The target is DNA polymerase-3 subunit epsilon from Bacteroidota, possibly a single domain of it.

Target sequence: MEYAVVDIETTGGNAGGSRITEIAVLIHNGKEVIERWETLVNPQQHIPLYITALTGISNEMVYEAPLFQDIAKELLELLSNRIFVAHNVNFDYSFVRHQLEDAGYKWTAPKLCTVRAARKIKPGLPSYSLGNLCRSLDISLENRHRAGGDADATAVLLSLLINDGALEIQKMIKKTAPDQRLPPNLPPEDFQNLPEKPGVYYFYNAQKKVVYVGKAVNLKKKSSFTLQRSQGYTSKTAFFKGHIRYFF

Starting minibinder sequence: MEEALREIFEKYRVLRLVTRMPEGDYTHILFAAKDEEGDDVLVVLTVNNRTGAASFWAPDADPRDYKKFQ

Here is the predicted structure of the unmutated complex.
């Protein structure tokens, strides 16, 4: 069983509007890293100053970097048939999936979140942010906020978590569901037919039970935003099966 | 913008404003906060100055490490 330990840097927090500026992928065999790959990426959009302050990655640094489409095939090959591992995995997974899709590639993978795994396997620590968690576990963290350094630390953390909790890791991997902009069970026409008007909307699971109720001034925009943020549900109970209703 | 602020205050325990960074068509507002698990987080609210549309996210960053915004 192989893992792809991934870290990204981005222009912002929303995979639909922000882009990757740096990505690292470390291939982990369950004991150690066996391959490293990293690159800057030209996001084809402005990097806000607060992002440069957080990451050290500036517009000048990425100006001549490859476009995501230039590295998409190589990235897909690294990710294929491997478990996608990241610290707060849904963030990284959503960006990678979005940009692979924009480049013409369909990709899904089982996921493992090292935050969730660390909370379960090593409970009672003061903080599970990457920096604080590494300090608590005496993991060296160099080049913080750069994809390669953060990925290196995440891979060491993965080795520790597998060593201490292999069965829990396997259970978490089995619970993962494909990450999409829309839930897999939501018929696309139900979403496309939503009015851009005020109303109330309901999302149902496959058992026809209401799992979310919301209201919005624009049903289509709010429903899309809510679905993106709620895609952390497991495949057993988290399908948003599309009876989307609106009321005036 | 008010809707996004309400969601932030519902999801996070906001401790202080770190900085406000207007930049072109956007304004980015950074808060020091604690998440539901009690971890220190940086919350970034981004507002489109033309439309008032707003969104937020919490990068994996300790707000205490980013004193250069002060």
């Amino acid at each position: 069983m192989e893992y792809a330990v991934v870290d990204i840097e981005t222009t912002g927090g929303n995979a639909g509007g922000s882009r990757i500026t740096e990505i690292a992928v470390l291939i982990h065999n369950g004991k150690e890293v066996i391959e490293r790959w990293e690159t800057l990426v030209n996001p084809q959009q402005h990097i806000p100053l607060y992002i440069t302050a957080l990451t050290g990655i500036s517009n000048e640094m990425v100006y001549e970097a490859p476009l995501f489409q230039d590295i998409a095939k190589e990235l897909l090959e690294l990710l294929s048939n491997r478990i996608f591992v990241a610290h707060n995995v849904n963030f990284d997974y959503s960006f990678v999936r979005h940009q692979l899709e924009d480049a013409g590639y369909k990709w899904t993978a089982p996921k493992l979140c090292t935050v969730r795994a660390a909370r379960k396997i090593k409970p009672g620590l003061p903080s599970y942010s990457l920096g604080n968690l590494c300090r608590s576990l005496d993991i060296s963290l160099e080049n913080r906020h750069r994809a390669g350094g953060d990925a290196d630390a995440t891979a060491v953390l993965l080795s520790l978590l597998i060593n201490d909790g292999a069965l829990e890791i396997q259970k978490m991997i089995k619970k993962t569901a494909p990450d999409q902009r829309l839930p897999p069970n939501l018929p696309p026409e139900d979403f496309q037919n939503l009015p851009e008007k005020p109303g109330v909307y309901y999302f149902y699971n496959a058992q026809k039970k209401v799992v979310y109720v919301g209201k919005a001034v624009n049903l289509k925009k709010k429903s899309s935003f809510t679905l993106q943020r709620s895609q952390g549900y497991t495949s057993k109970t988290a399908f948003f099966k599309g009876h989307i209703r609106y009321f005036f | 913008m008010e809707e996004a602020l309400r969601e932030i205050f519902e999801k996070y325990r906001v401790l202080r404003l770190v900085t406000r960074m207007p930049e072109g068509d956007y304004t980015h507002i950074l808060f020091a906060a604690k998440d539901e698990e009690g971890d220190d987080v940086l919350v970034v609210l981004t507002v489109n100055n033309r439309t008032g549309a707003a969104s937020f996210w919490a990068p994996d960053a300790d707000p205490r490490d980013y004193k250069k915004f002060q």

All structures and binding effects described here are computed predictions, not experimental observations.

## Design 1: p.Glu23Trp, p.Leu30Tyr and p.Pro59Leu

The first parent is the starting binder. Its Glu23, on strand 1, hydrogen-bonds to target His46 and the Leu49 backbone and rests against Pro48. Binder Leu30 (strand 2) touches target Tyr50, and binder Pro59 (strand 4) touches target Leu54.

The design scores far below the parent. It cannot be placed reliably on the target, so there are no new contacts to read. Three larger side chains may crowd the interface, but none can be blamed individually.

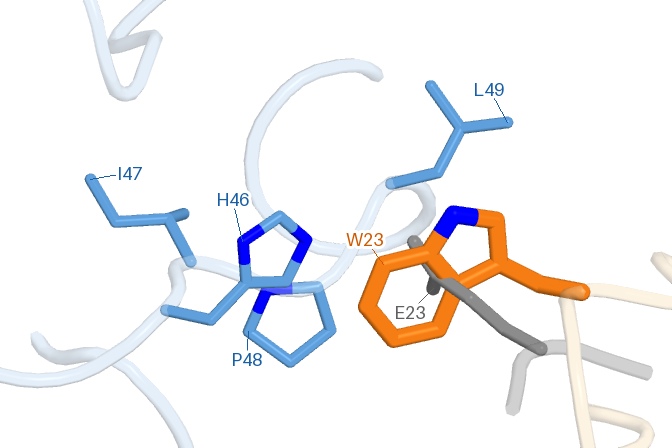
p.Glu23Trp near target His46, Ile47, Pro48 and Leu49, with the old side chain gray, the new one orange and target residues blue. Throughout, dashed lines are the polar contacts of just the one model drawn; the discussion ignores those that don't recur across predictions.

## Design 2: p.Glu7Arg

Binder Glu7, in helix 1, has no persistent contact with the target.

Predicted affinity is about the same, and the parent stays. The binder shifts somewhat, but Arg7 finds no lasting partner either, which probably explains why reversing the charge matters so little.

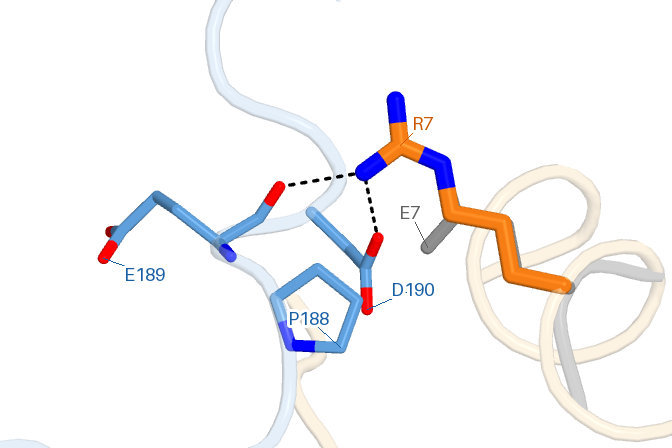
p.Glu7Arg with target Pro188, Glu189 and Asp190, the old binder overlaid on the new pose.

## Design 3: p.Asp39Lys, p.Val44Ala and p.Asp60Asn

On binder strand 3, Asp39 forms a salt bridge with target Arg119, touches Ser127 and hydrogen-bonds to the Tyr128 backbone, while Val44 meets target Tyr50. The binder's loop residue Asp60 pairs with target Arg144 and bonds to the Leu130 backbone.

This is a poorer predicted binder than the parent. In a shifted pose, Lys39 bonds to the backbone of target Pro126, the Asn60 backbone bonds to target His145, and Ala44 still reaches target Tyr50. Both salt bridges are gone, a plausible cause on this arginine-rich surface, though the mutations are not tested separately.

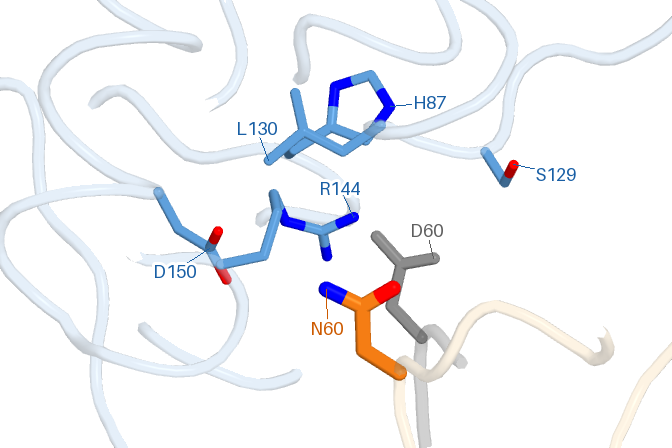
p.Asp60Asn among target His87, Ser129, Leu130, Arg144 and Asp150.

## Design 4: p.Val44Leu

Binder Val44 sits on strand 3, against the ring of target Tyr50.

Predicted affinity is far lower, and no dependable binding pose emerges. Leucine is just as nonpolar, but it reaches farther and lacks the β-branching that suits a strand. The likely lesson is that this spot has little spare room.

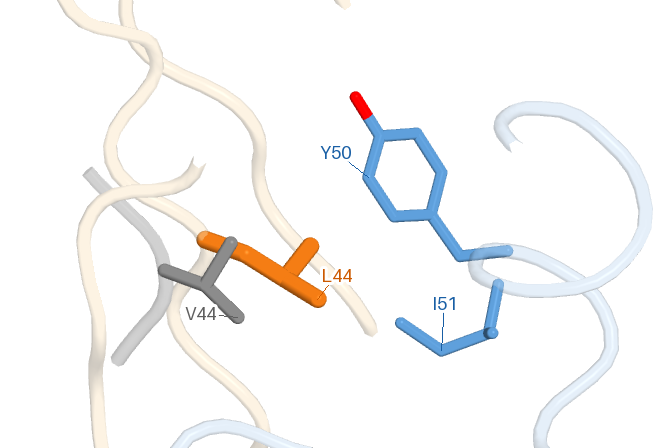
p.Val44Leu beside target Tyr50 and Ile51.

## Design 5: p.Glu37Gln, p.Tyr66Asn and p.Phe69Gln

Glu37, in a binder loop, makes a salt bridge with target Arg119. In binder helix 2, Tyr66 and Phe69 cover target Leu54 and Ala53, respectively.

The result scores below the parent. Gln37 touches target Arg119 without a charge pair, Asn66 loses touch with the target, and Gln69 meets target His145. The pose shifts, and binder Asp60 loses several contacts. Replacing two rings with amides may leave a hydrophobic patch poorly covered, although the lost charge could also contribute.

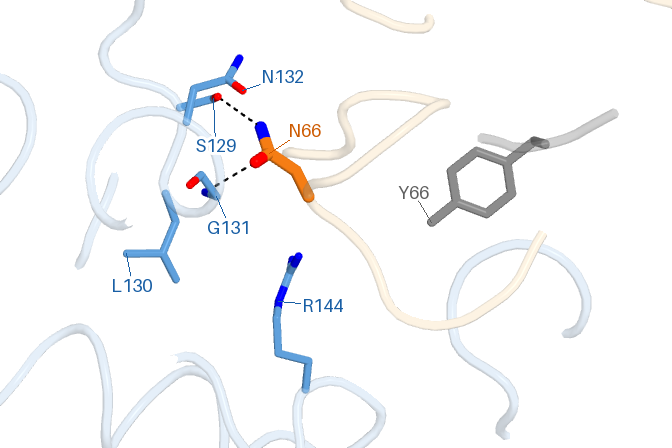
p.Tyr66Asn with target Ser129, Leu130, Gly131, Asn132 and Arg144, the old binder overlaid on the new pose.

## Design 6: p.Glu23Tyr

Here binder Glu23 changes alone. In the parent it lies along target His46, Pro48 and Leu49, hydrogen-bonding to His46 and the Leu49 backbone.

The mutant is a far poorer predicted binder. Tyr23 keeps the His46 bond but loses the backbone bond and the Pro48 contact. The binder shifts, and its distant Asp39 and Asp60 also lose contacts. A bulky ring apparently cannot replace the carboxylate, which would fit the result with tryptophan in design 1.

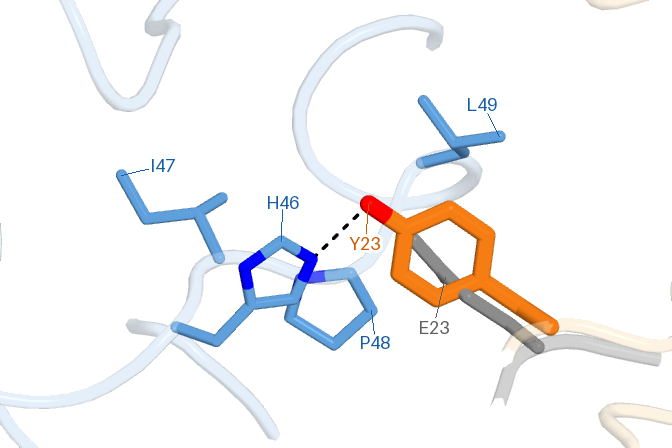
p.Glu23Tyr against target His46, Ile47, Pro48 and Leu49.

## Design 7: p.Met21Ser, p.Leu30Tyr and p.Glu37Tyr

Binder Met21, on strand 1, lies across target Leu49 and Tyr50. Binder Leu30 also meets that tyrosine, and binder Glu37 pairs with target Arg119.

Predicted affinity is lower, and the binder adopts a different pose. Ser21 makes no lasting contact, while Tyr30 and Tyr37 still touch their respective partners, without the salt bridge. Losing methionine's long nonpolar side chain is one reasonable explanation, and crowding by Tyr30 is another.

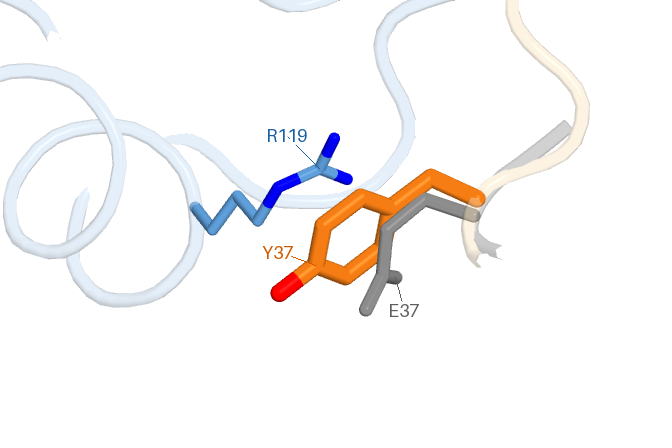
p.Glu37Tyr next to target Arg119.

## Design 8: p.Glu7Gln, p.Trp57Tyr and p.Tyr66Val

Binder Trp57, on strand 4, spans target Gly12, Gly13, Ile51 and Phe91 and hydrogen-bonds to Tyr50. Binder Tyr66 covers target Leu54, and Glu7 has no regular partner.

This combination scores below the parent. Tyr57 preserves most of tryptophan's contacts but misses target Ile51, and Val66 only grazes target Leu54. Gln7 remains unengaged, so reduced hydrophobic burial at one or both of the other positions is the likelier cause.

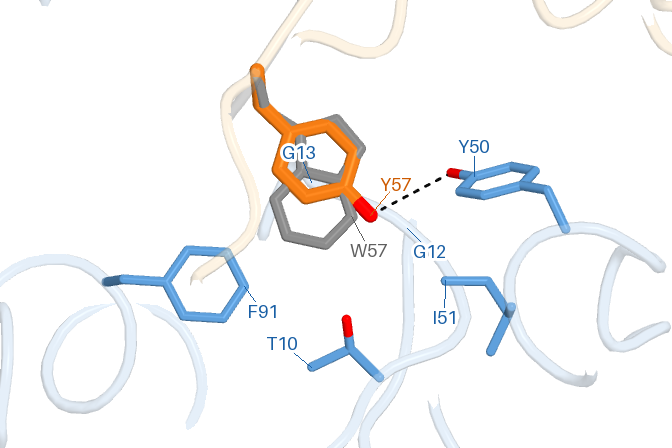
p.Trp57Tyr among target Thr10, Gly12, Gly13, Tyr50, Ile51 and Phe91.

## Design 9: p.Leu42Val

Binder Leu42 lies on strand 3 and makes no sustained target contact.

The design is a poorer predicted binder, with a shifted pose. Val42 does not engage the target either, so contacts do not explain the loss. The shorter side chain may alter the binder's internal packing.

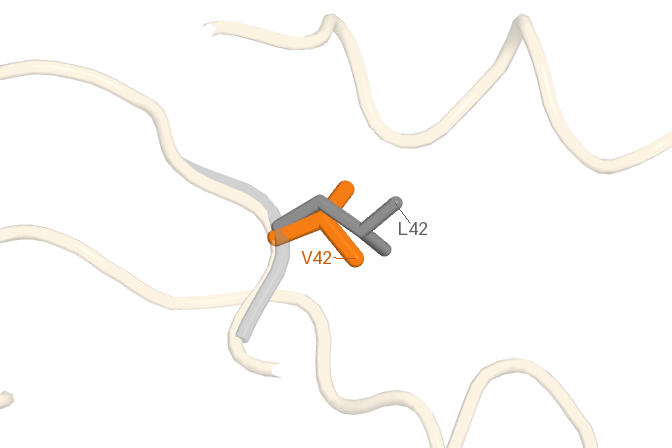
p.Leu42Val, with the old binder overlaid on the new pose and no target residue near enough to draw.

## Design 10: p.Leu15Glu, p.His28Tyr and p.Arg64Pro

Binder His28, on strand 2, rests against target Pro48 and Tyr50. Binder Arg64 (helix 2) just brushes target Asn132, and Leu15 (strand 1) has no stable contact.

The design scores above the parent and replaces it, carrying all three mutations forward. Tyr28 keeps histidine's partners, while Glu15 and Pro64 have none. Elsewhere, binder Trp57 now lies against target Tyr50 and binder Asp62 bonds to target Ser129, though binder Glu23 and Asp60 lose some contacts. Proline may stiffen the start of helix 2, but the source of the gain is unresolved.

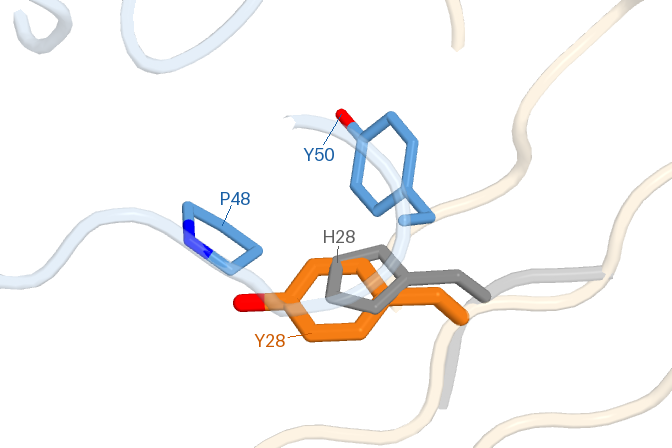
p.His28Tyr beside target Pro48 and Tyr50.

## Design 11: p.Glu37Leu

In the new parent, binder Glu37 still touches target Arg119 and forms a salt bridge with it.

Predicted affinity is essentially unchanged, so the mutation is not kept. Leu37 maintains the contact without the charge. This salt bridge therefore seems dispensable, which suggests that the other mutations matter more in designs 5 and 7.

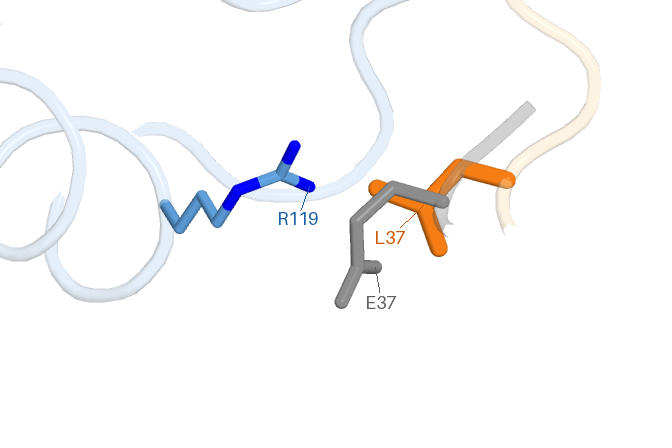
p.Glu37Leu next to target Arg119.

## Design 12: p.Pro22Arg

Binder Pro22 sits between Met21 and Glu23 on strand 1, without a consistent target contact of its own.

This is a better predicted binder, and it becomes the parent. Arg22 has no target partner either. Instead, binder Glu23 settles against target His46, Asp39 against target Tyr128, and the Asp40 backbone bonds to target Ser127, while contacts with target Pro48, Tyr50 and Leu54 thin out. The benefit looks indirect: removing proline may let the strand sit more comfortably.

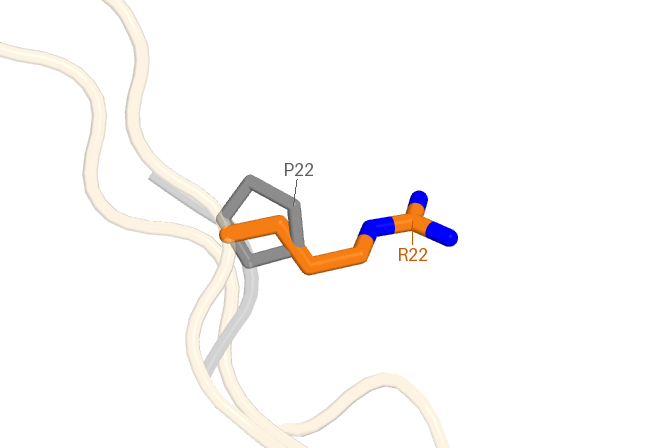
p.Pro22Arg, with no target residue near enough to draw.

## Design 13: p.Tyr28His, p.Asp35Asn and p.Pro59Leu

Binder Tyr28, which returns to histidine here, touches target Pro48 and Tyr50. Neither Asp35 (strand 2) nor Pro59 holds a target contact in this parent.

Predicted affinity is higher, and all three mutations pass into the next parent. Leu59 reaches target Leu54, His28 keeps only target Tyr50, and Asn35 stays unengaged. Binder Asp65 and Lys68 gain a salt bridge and a hydrogen bond, respectively, with target Arg144, while a few other contacts lapse. The leucine pairing may help, but it is not isolated. Leu59 also appears in design 1, so its neighbors probably matter, or the other mutations there outweigh it.

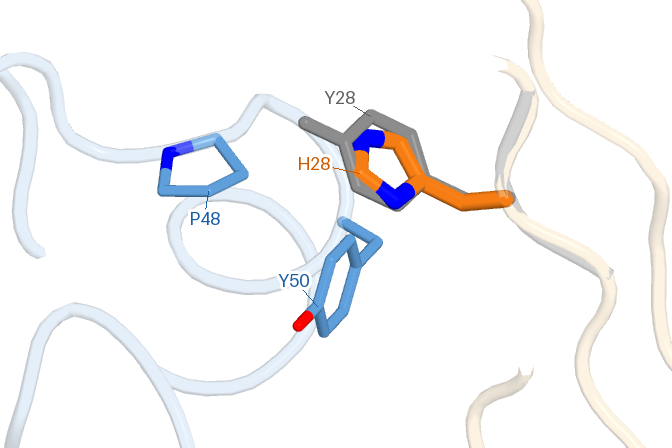
p.Tyr28His beside target Pro48 and Tyr50, the old binder overlaid on the new pose.

## Design 14: p.Asp40His

Binder Asp40, on strand 3, hydrogen-bonds to target Ser127 and Asn132, with a further bond from its backbone to Ser127.

The design scores level with the parent, which is retained. His40 keeps the backbone bond and leans against both residues, while binder Asp65 loses its salt bridge to target Arg144. The added packing may offset the lost polar interactions.

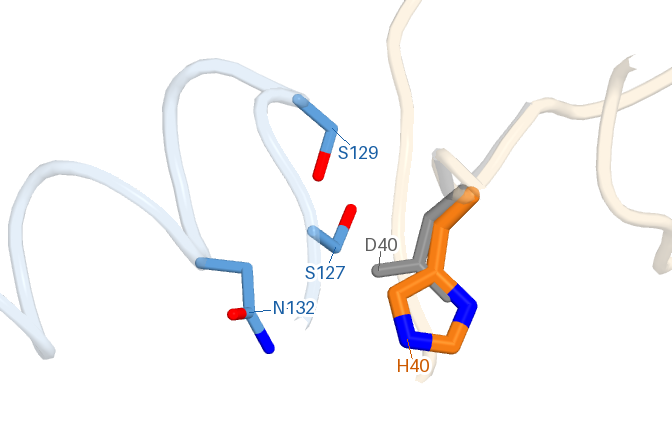
p.Asp40His near target Ser127, Ser129 and Asn132.

## Design 15: p.Leu5Glu, p.Glu10Arg and p.Asp62Glu

Binder Leu5 and Glu10, in helix 1, do not engage the target. The binder's loop residue Asp62 pairs with target Arg135 and bonds to the Asn132 backbone.

Predicted affinity is lower than the parent's. Glu62 keeps the salt bridge but not the backbone bond, and Glu5 and Arg10 make no contacts. As the pose shifts, binder Pro64 leaves target Arg135 and binder Asp65 loses its pairing with target Arg144. The longer acid may fit less well, or a charge at position 5 may disturb the fold.

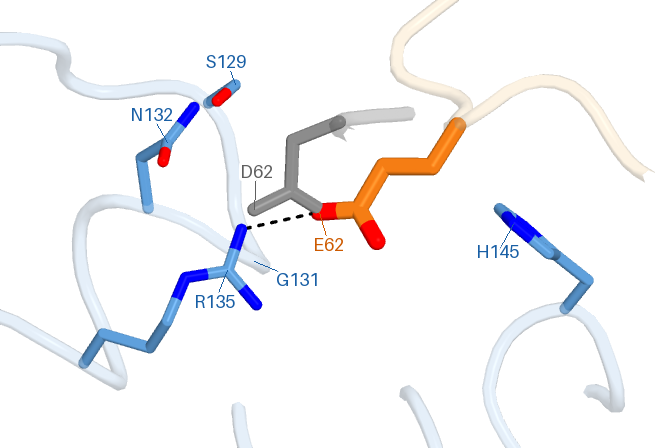
p.Asp62Glu among target Ser129, Gly131, Asn132, Arg135 and His145.

## The resulting binder

Design 13 is the best overall, scoring far above the start with a confidently modelled interface. It carries p.Leu15Glu, p.Pro22Arg, p.Asp35Asn, p.Pro59Leu and p.Arg64Pro.

Final sequence: MEEALREIFEKYRVERLVTRMREGDYTHILFAAKNEEGDDVLVVLTVNNRTGAASFWALDADPPDYKKFQ

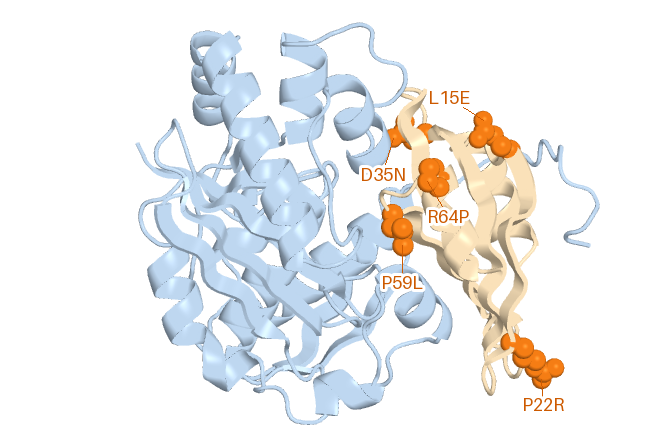
The final complex, with the target pale blue, the binder pale orange and side chains that differ from the start as orange spheres.

## What the target wants

The predictions favor closely fitted, mostly nonpolar cover for the target helix running from Leu49 to Leu54. Binder Met21, His28, Leu30, Val44 and Phe69 surround target Tyr50, Leu59 meets target Leu54, and the large ring of Trp57 reaches from target Ile51 to Gly12, Gly13 and Phe91. At the edge, binder Glu23 supplies hydrogen bonds to target His46 and the Leu49 backbone.

For the target's basic surface, they favor aspartates: binder Asp39 for Arg119, Asp60 and Asp65 for Arg144, and Asp62 for Arg135. This support comes from modelled contacts and combined mutations. Binder positions 7, 37 and 40 tolerate the single replacements tried, and arginine is preferred to proline at 22.

The clearest things to avoid are an aromatic ring at binder position 23, leucine at 44 and valine at 42. Less certainly, the predictions discourage removing the acids at 39 and 60 or shrinking the hydrophobic side chains at 21, 57, 66 and 69.